Shaping a minibinder against a Nocardiopsis nucleotidyltransferase family protein

The surface covered by this binder was mostly helical. One stretch of the target, a nucleotidyltransferase family protein from Nocardiopsis, mixed leucines with charged side chains, while a second was largely hydrophobic and led into a proline-rich tail. A 75-residue minibinder lay across them with two helices, and its connecting loop reached a separate target loop. All structures and binding changes described here came from computation, not from experiment.

Target sequence: MTEQITIHQHPLFIALEELDLPQQDFIIAGSGPLLAHGIRDNITDLDIVARGPAWELVQTMGPVQPAPWEDVTRVLLLGSRLEILNGWFPSMWDVDEFIDNREIRHGLPFAPLDRVLRWKSRLGRAKDLADIDAALQYFTAAALPPSV

Starting binder: MSVEEEFFEVVDEIRPAAARFRRALAEHGLANNPNARLGPAGAPLTPEEIRTDDELAEALKELVALGEEIIRRRQ

In silico complex, binder last:
Amino acid sequence: MTEQITIHQHPLFIALEELDLPQQDFIIAGSGPLLAHGIRDNITDLDIVARGPAWELVQTMGPVQPAPWEDVTRVLLLGSRLEILNGWFPSMWDVDEFIDNREIRHGLPFAPLDRVLRWKSRLGRAKDLADIDAALQYFTAAALPPSV
Amino acid sequence: MSVEEEFFEVVDEIRPAAARFRRALAEHGLANNPNARLGPAGAPLTPEEIRTDDELAEALKELVALGEEIIRRRQ
Repeated sequence: MTEQITIHQHPLFIALEELDLPQQDFIIAGSGPLLAHGIRDNITDLDIVARGPAWELVQTMGPVQPAPWEDVTRVLLLGSRLEILNGWFPSMWDVDEFIDNREIRHGLPFAPLDRVLRWKSRLGRAKDLADIDAALQYFTAAALPPSV
Repeated sequence: MSVEEEFFEVVDEIRPAAARFRRALAEHGLANNPNARLGPAGAPLTPEEIRTDDELAEALKELVALGEEIIRRRQ
């Protein structure tokens, strides 16, 4: 009863899918990929990076606000639990290159895990370092024999 | 080469890859990267910071590729 059947039953992912964004024009960033891989068992926020037609549609859904990067803006939905931005670590990636490098998992576009761990390494907050440690434990546990 | 032998080769590589990543992270993350605040107003990266960030990126690609391969083979 404590395990989720699929991410499609998670309230934040249900809300994302109801936005009906063109799938080629957004990517799930933040900690979302960690949930999709099973490294995290829950998330309280969902971060989405959108471009072109997806970003244009999102702008009709709520007020456009500044994001932490000077040239990036965001729309906050669901009491700030769903955040849609038009950029992500712009000193590291162009937004088009970032979204084009998406990996489809569970029918949704996710940032590759190596990029997730890279921006968490750059951030270096306690929670980011904890997520890095969880990913390492996930890989090394998979390397152990399944019994014992 | 058998499936079992290929799996052990991948497993043997994960610990060195994790060690390489840990070293790259220590060189990079211990300095608390000036861009950690997510803003372009942070100071530009020095050539050394760029090099260590590139080394971190390469270590992560290698580690994740091995880790995902291990998990795929377990499934």

Each step was built on the best design so far, called the reference, and compared with it.

Step 1. Changing binder Arg37 to Pro and Leu60 to Lys made predicted affinity far lower. Arg37, in the loop, had no stable contact, whereas Leu60 on helix 2 lay against target Leu117 and Arg118. The variant could not be placed reliably on the target. A positive charge beside Arg118 was a plausible cause, though proline might also have distorted the loop.

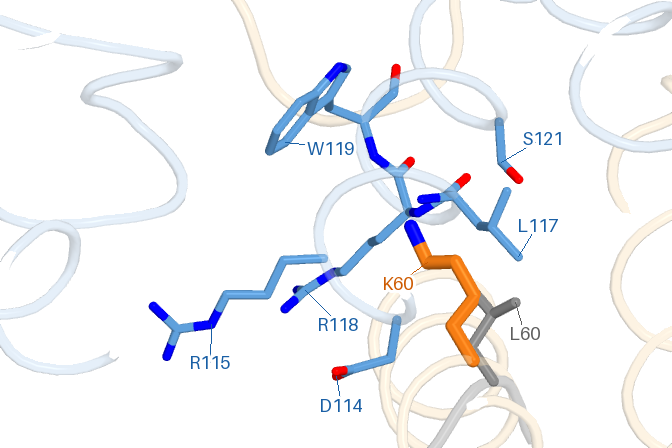
Leu60 to Lys, overlaid on the earlier pose near target Leu117 and Arg118, with the old side chain gray, the new one orange and target residues blue. In every panel, a dashed line is a polar contact in that particular model; some don't hold up in repeat predictions, and the text doesn't count them.

Step 2. Glu68 to Asp, on binder helix 2, was disfavored by the calculation. The glutamate had sat near the like charge of target Glu103, and the shorter aspartate only grazed target His37, Arg105 and Phe139. Leaving an apparent repulsion behind did not help, perhaps because the longer side chain was better able to reach positive partners.

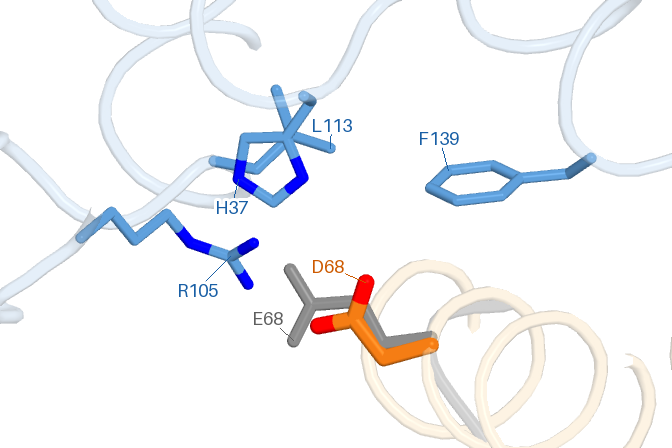
Glu68 to Asp, with target His37, Arg105 and Phe139.

Step 3. At the same position, Glu68 to Pro came out far behind in the prediction. Proline met target Phe139, as did binder Leu63, but the pose moved. Binder Arg22 lost its salt bridge to Asp133, and binder Leu25 and His28 came away from Ser121 and Arg122. Proline lacks a backbone amide hydrogen and may have disturbed helix 2, at a cost spread across the interface.

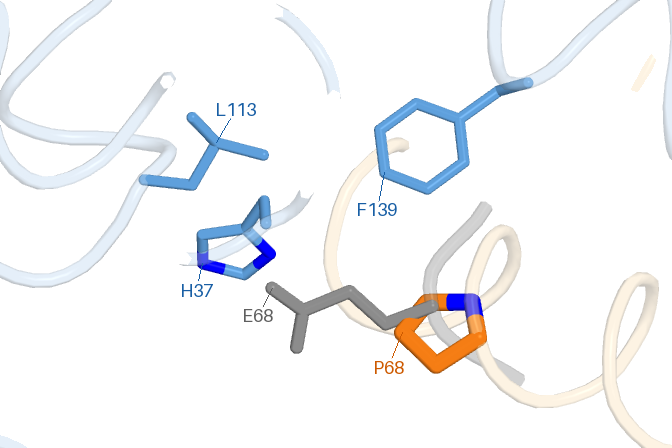
Glu68 to Pro, with target His37, Leu113 and Phe139.

Step 4. Two replacements on binder helix 1, Phe7 to Val and Val11 to Met, were together predicted to be deleterious. Met11 extended the valine's contact with target Ala143 to Leu144 and Pro145, and binder Phe8 also reached Pro145. Val7 lost the phenylalanine's faint touch on Ala142. With more packing overall, the contacts did not explain the decline.

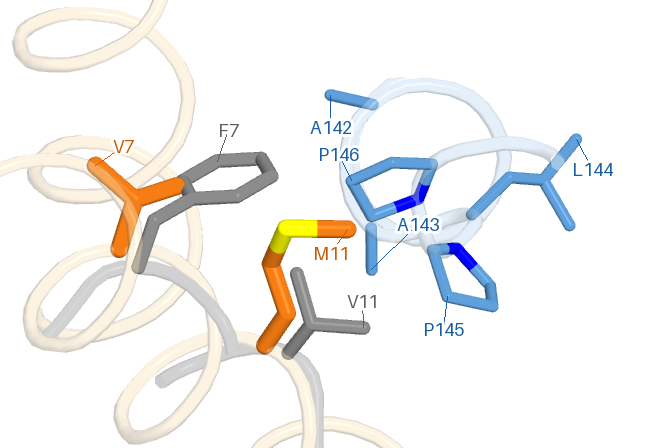
Phe7 to Val and Val11 to Met, beside target Ala142 through Pro146.

Step 5. Asn33 to Asp with Leu45 to Val, both in the binder loop, left predicted affinity about the same. The original residues had only brushed target Arg122, and neither new one held a contact. An acid might have been expected to pair with that arginine, but Asp33 did not.

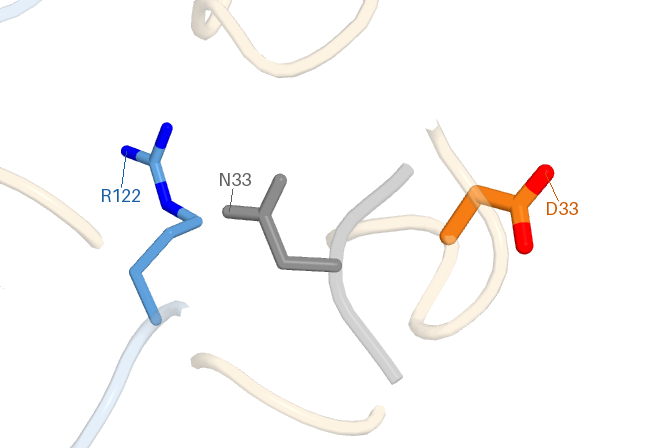
Asn33 to Asp, with target Arg122.

Step 6. When Lys61 on binder helix 2 was changed to Met, predicted affinity was lower. Both side chains rested against target Asp114. Methionine offers similar length without the charge, so the likely loss was electrostatic attraction to the aspartate, even though the lysine had shown no salt bridge.

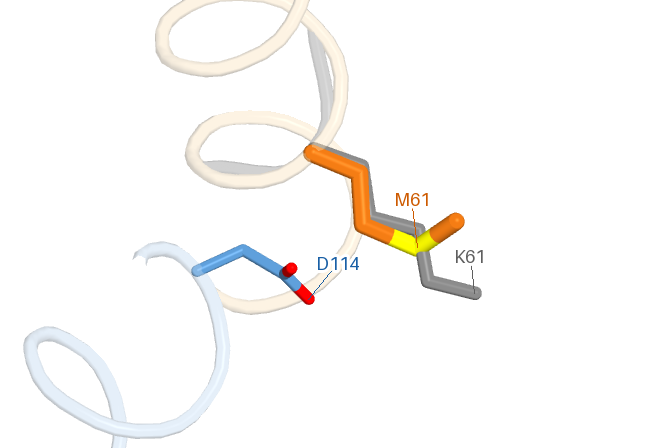
Lys61 to Met, with target Asp114.

Step 7. Leu38 to Val and Arg74 to Ile came out behind in the prediction. In the binder loop, the shorter Val38 kept little of the leucine's contact with target Pro68. At the end of helix 2, Arg74 had hydrogen bonded to the backbone of target Ala142, Ala143 and Leu144 and lain against Pro145 and Pro146. Isoleucine, with no side-chain donors, touched only Ala142. Either loss could have mattered.

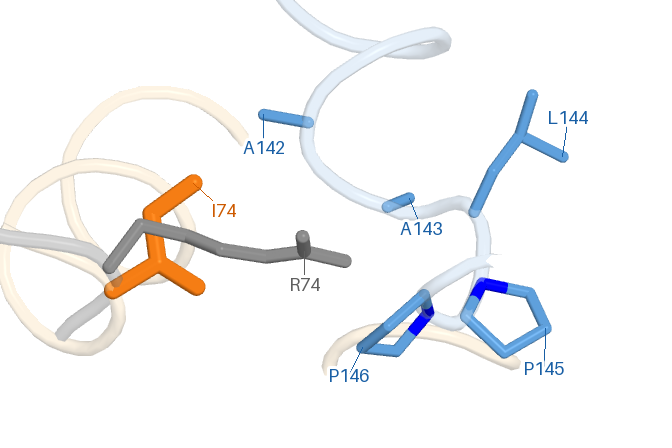
Arg74 to Ile, beside target Ala142 through Pro146.

Step 8. Ile14 to Leu, on binder helix 1, was favored by the calculation. Both isomers contacted target Phe139, but the packing around that ring changed, with binder Leu63 gaining contact and Ile71 losing it. Leucine branches farther from the backbone and suits helices well, which may have allowed a better fit. This variant became the reference.

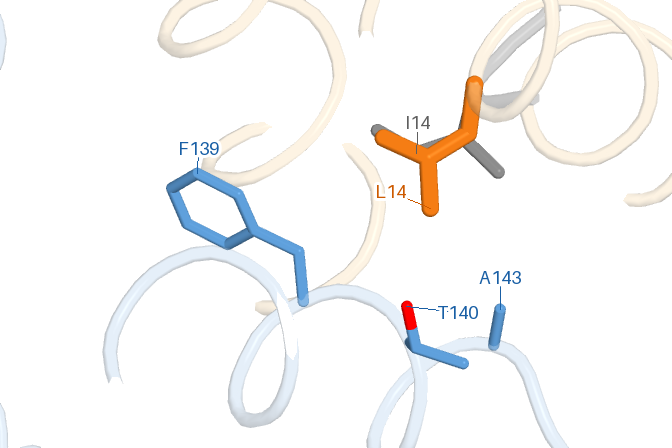
Ile14 to Leu, with target Phe139, Thr140 and Ala143.

Step 9. The pair Leu30 to Gln and Leu60 to Arg was predicted to be strongly deleterious. Binder Leu30, on helix 1, had lain against target Arg122, and Leu60 against Leu117 and Arg118. No dependable pose emerged. As in step 1, a positive residue at position 60 was a suspect, but again it came with a second replacement.

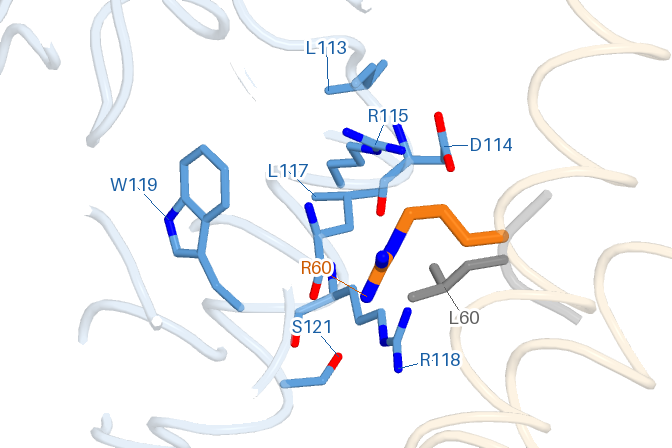
Leu60 to Arg, overlaid on the earlier pose near target Leu117 and Arg118.

Step 10. With Val11 to Arg and Val64 to Arg, predicted affinity fell steeply. Binder Val11 had touched target Ala143, while Val64 on helix 2 nestled among Leu113, Asp114 and Phe139. The variant's position on the target was uncertain. Long, charged side chains probably fitted poorly in these compact, mostly nonpolar sites, though their separate effects were unknown.

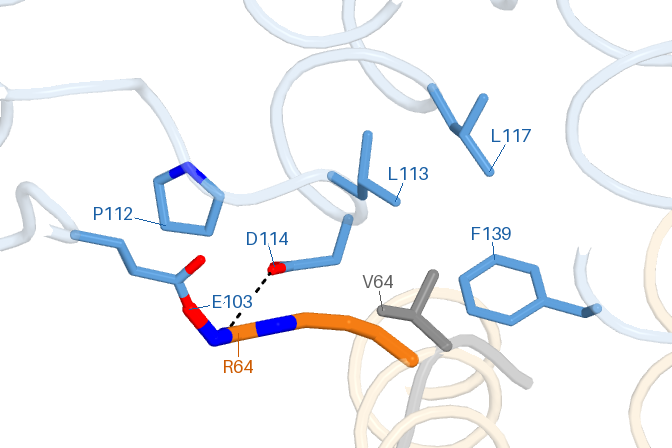
Val64 to Arg, with target Leu113, Asp114 and Phe139.

Step 11. Leu45 to Val and Leu63 to Lys were heavily disfavored by the calculation. Binder Leu63, on helix 2, had covered target Leu136 and Phe139, and without it and the peripheral Leu45 no reliable pose was found. Since Val45 had been part of the neutral pair in step 5, a lysine forced onto a hydrophobic patch was the likelier cause.

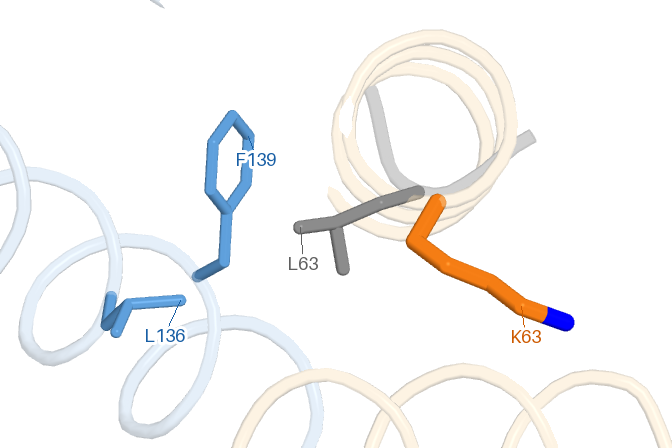
Leu63 to Lys, with target Leu136 and Phe139.

Step 12. Val11 to Ala was predicted to be neutral. The alanine on binder helix 1 still reached target Ala143, suggesting that a methyl group was enough here. The reference kept its valine.

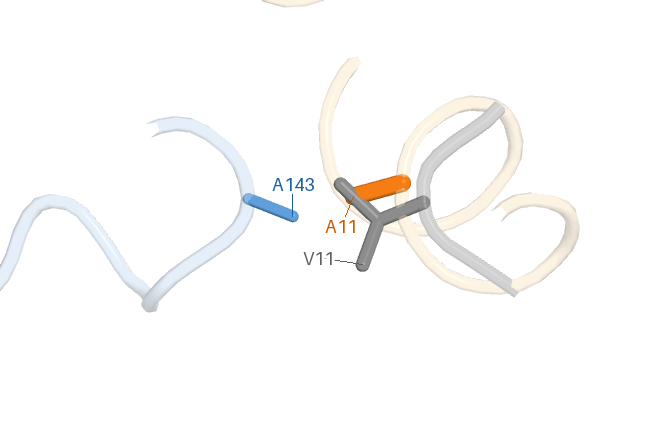
Val11 to Ala, with target Ala143.

Step 13. Combining Val11 to Trp with Leu14 to Tyr gave a far lower predicted affinity. The new rings on binder helix 1 kept the contacts with target Ala143 and Phe139, respectively. On helix 2, however, Leu63 lost Phe139, and Ile71 exchanged Ala142 for Phe139. This undid the rearrangement of step 8, possibly because the two aromatics crowded the space between the helices.

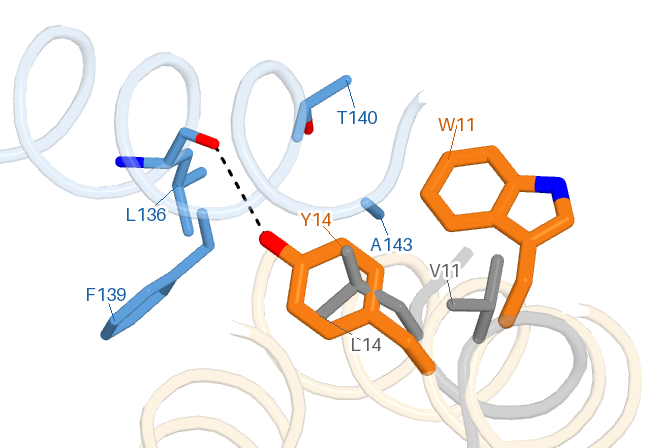
Val11 to Trp and Leu14 to Tyr, with target Leu136, Phe139 and Ala143.

Step 14. Ala31 to Arg and Leu45 to Arg made little difference to the prediction. On binder helix 1, Arg31 gave up the alanine's marginal contact with target Ser121. In the loop, Leu45 had skimmed Arg122, whereas Arg45 approached the like charge of Arg118, and binder Asp53 lost its salt bridge to Arg118. The contacts did not explain why this was tolerated.

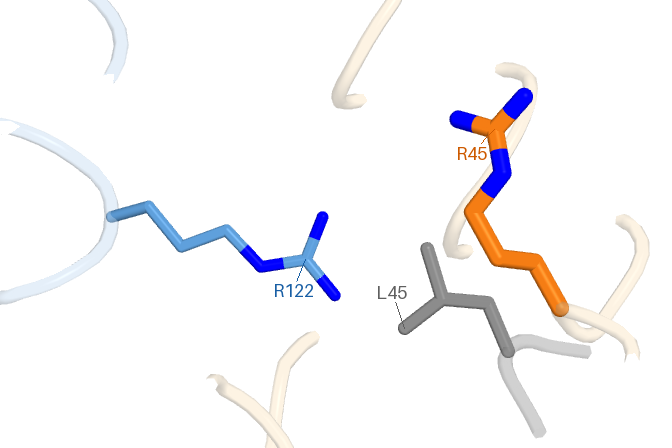
Leu45 to Arg, with target Arg122.

Step 15. Leu60 to Val, on binder helix 2, came out level with the reference in the prediction. The valine touched target Asp114 in place of Leu117 and Arg118. Read alongside steps 1 and 9, this suggested that staying nonpolar mattered more here than the exact size or partners of the side chain.

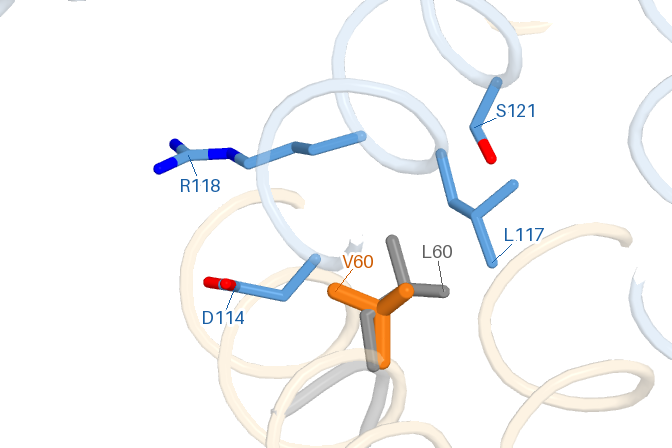
Leu60 to Val, with target Asp114, Leu117 and Arg118.

Step 16. The calculation disfavored Phe21 to Trp on binder helix 1. Phenylalanine had sat on target Ile132 and Leu136, but tryptophan lay against Ser121 and Arg122 in a shifted pose. Binder Glu4 picked up Ala143, and Phe7 picked up Phe139 and Thr140. Meanwhile, binder Val11 and Leu14 lost their contacts and the Arg22 salt bridge to Asp133 broke. The larger ring apparently did not fit the original site.

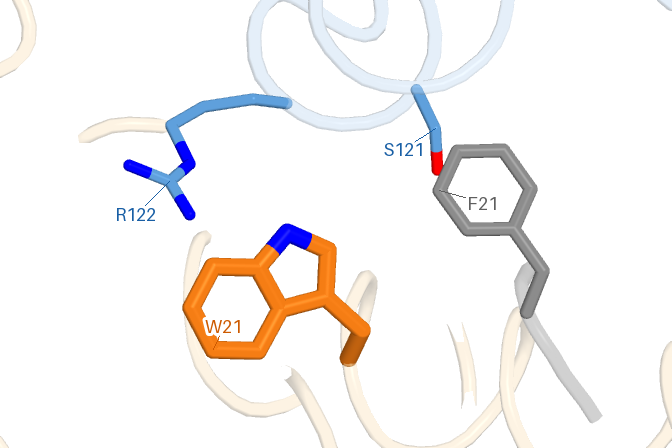
Phe21 to Trp, with the old binder overlaid on the new pose near target Ser121 and Arg122.

Step 17. Gly29 to Arg and Asn32 to Leu were predicted to be beneficial. Neither original residue had held a contact. Near the end of binder helix 1, Arg29 hydrogen bonded to the backbone of target Ser121 and Arg122 and lay against Gly124, while Leu32 in the loop settled on Arg122. Exposed carbonyls at a helix end suit an arginine, and an arginine's aliphatic stem can support a leucine, so either replacement could have contributed. Both were carried into the new reference.

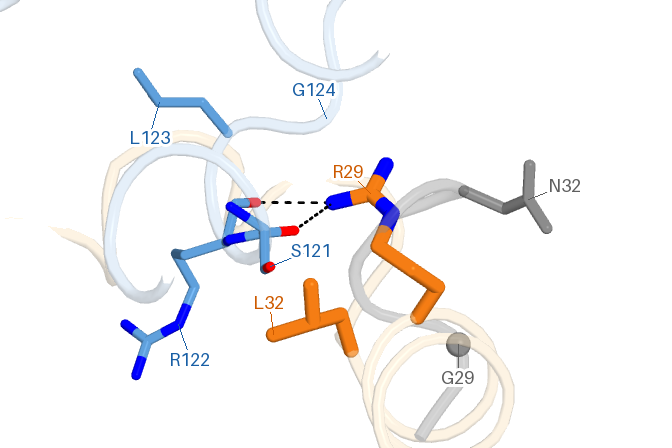
Gly29 to Arg and Asn32 to Leu, beside target Ser121 through Gly124.

Step 18. After Ala18 to Ile and Leu25 to Tyr, both on binder helix 1, predicted affinity was essentially unchanged. Ile18 reached target Leu136, where alanine had no lasting contact, and Tyr25 kept Ser121 while adding Leu129. Binder Lys61 gained contact with Asp114, but Val64 lost Phe139. The gains and the loss may have offset each other, and the pair was not kept.

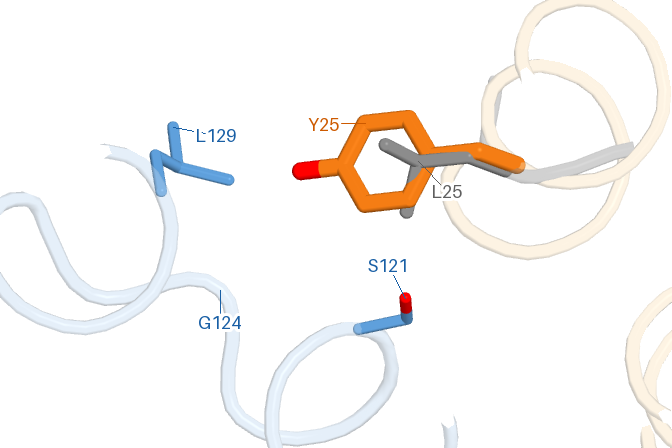
Leu25 to Tyr, with target Ser121, Gly124 and Leu129.

The best design overall was the reference from step 17, carrying Ile14 to Leu, Gly29 to Arg and Asn32 to Leu. It came out far ahead of the start in the prediction, with a confidently modelled interface.

Final binder: MSVEEEFFEVVDELRPAAARFRRALAEHRLALNPNARLGPAGAPLTPEEIRTDDELAEALKELVALGEEIIRRRQ

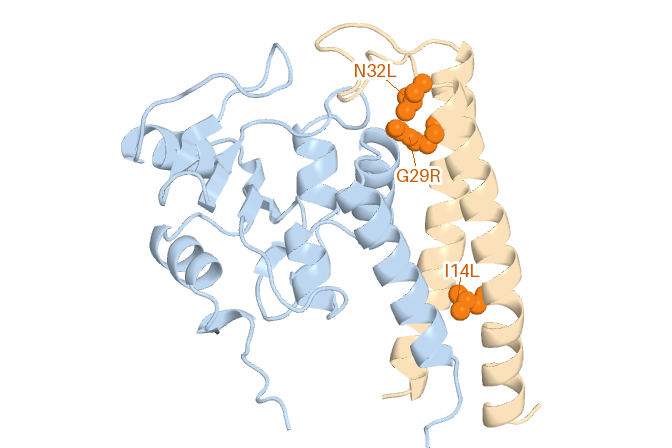
The final complex, with the target pale blue, the binder pale orange and side chains that differ from the start as orange spheres.

Taken together, the predictions favored a well-fitted hydrophobic center. Binder Leu14, Phe21, Leu63 and Val64 covered the target patch formed by Leu113, Ile132, Leu136 and Phe139. Position 60 accepted leucine or valine, and position 11 valine or alanine. Variants with lysine or arginine at 60, 63 or 64 fared very poorly, although always with a second replacement. Tryptophan at 21 and paired large aromatics at 11 and 14 were also disfavored.

Around that center, the calculation favored long polar side chains: Lys61 over methionine near target Asp114, and Glu68, which paired with target Arg105 in the final model, over aspartate or especially proline. Binder Arg22 formed a salt bridge with Asp133, and Asp53 with Arg118 and Arg122, though neither was replaced. At the edges, the favored designs placed Arg29 and Arg74 on exposed target backbone near helix ends, with Leu32 against target Arg122 and Leu38 against target Pro68. Extra contacts alone did not ensure a predicted gain, particularly when they displaced existing ones.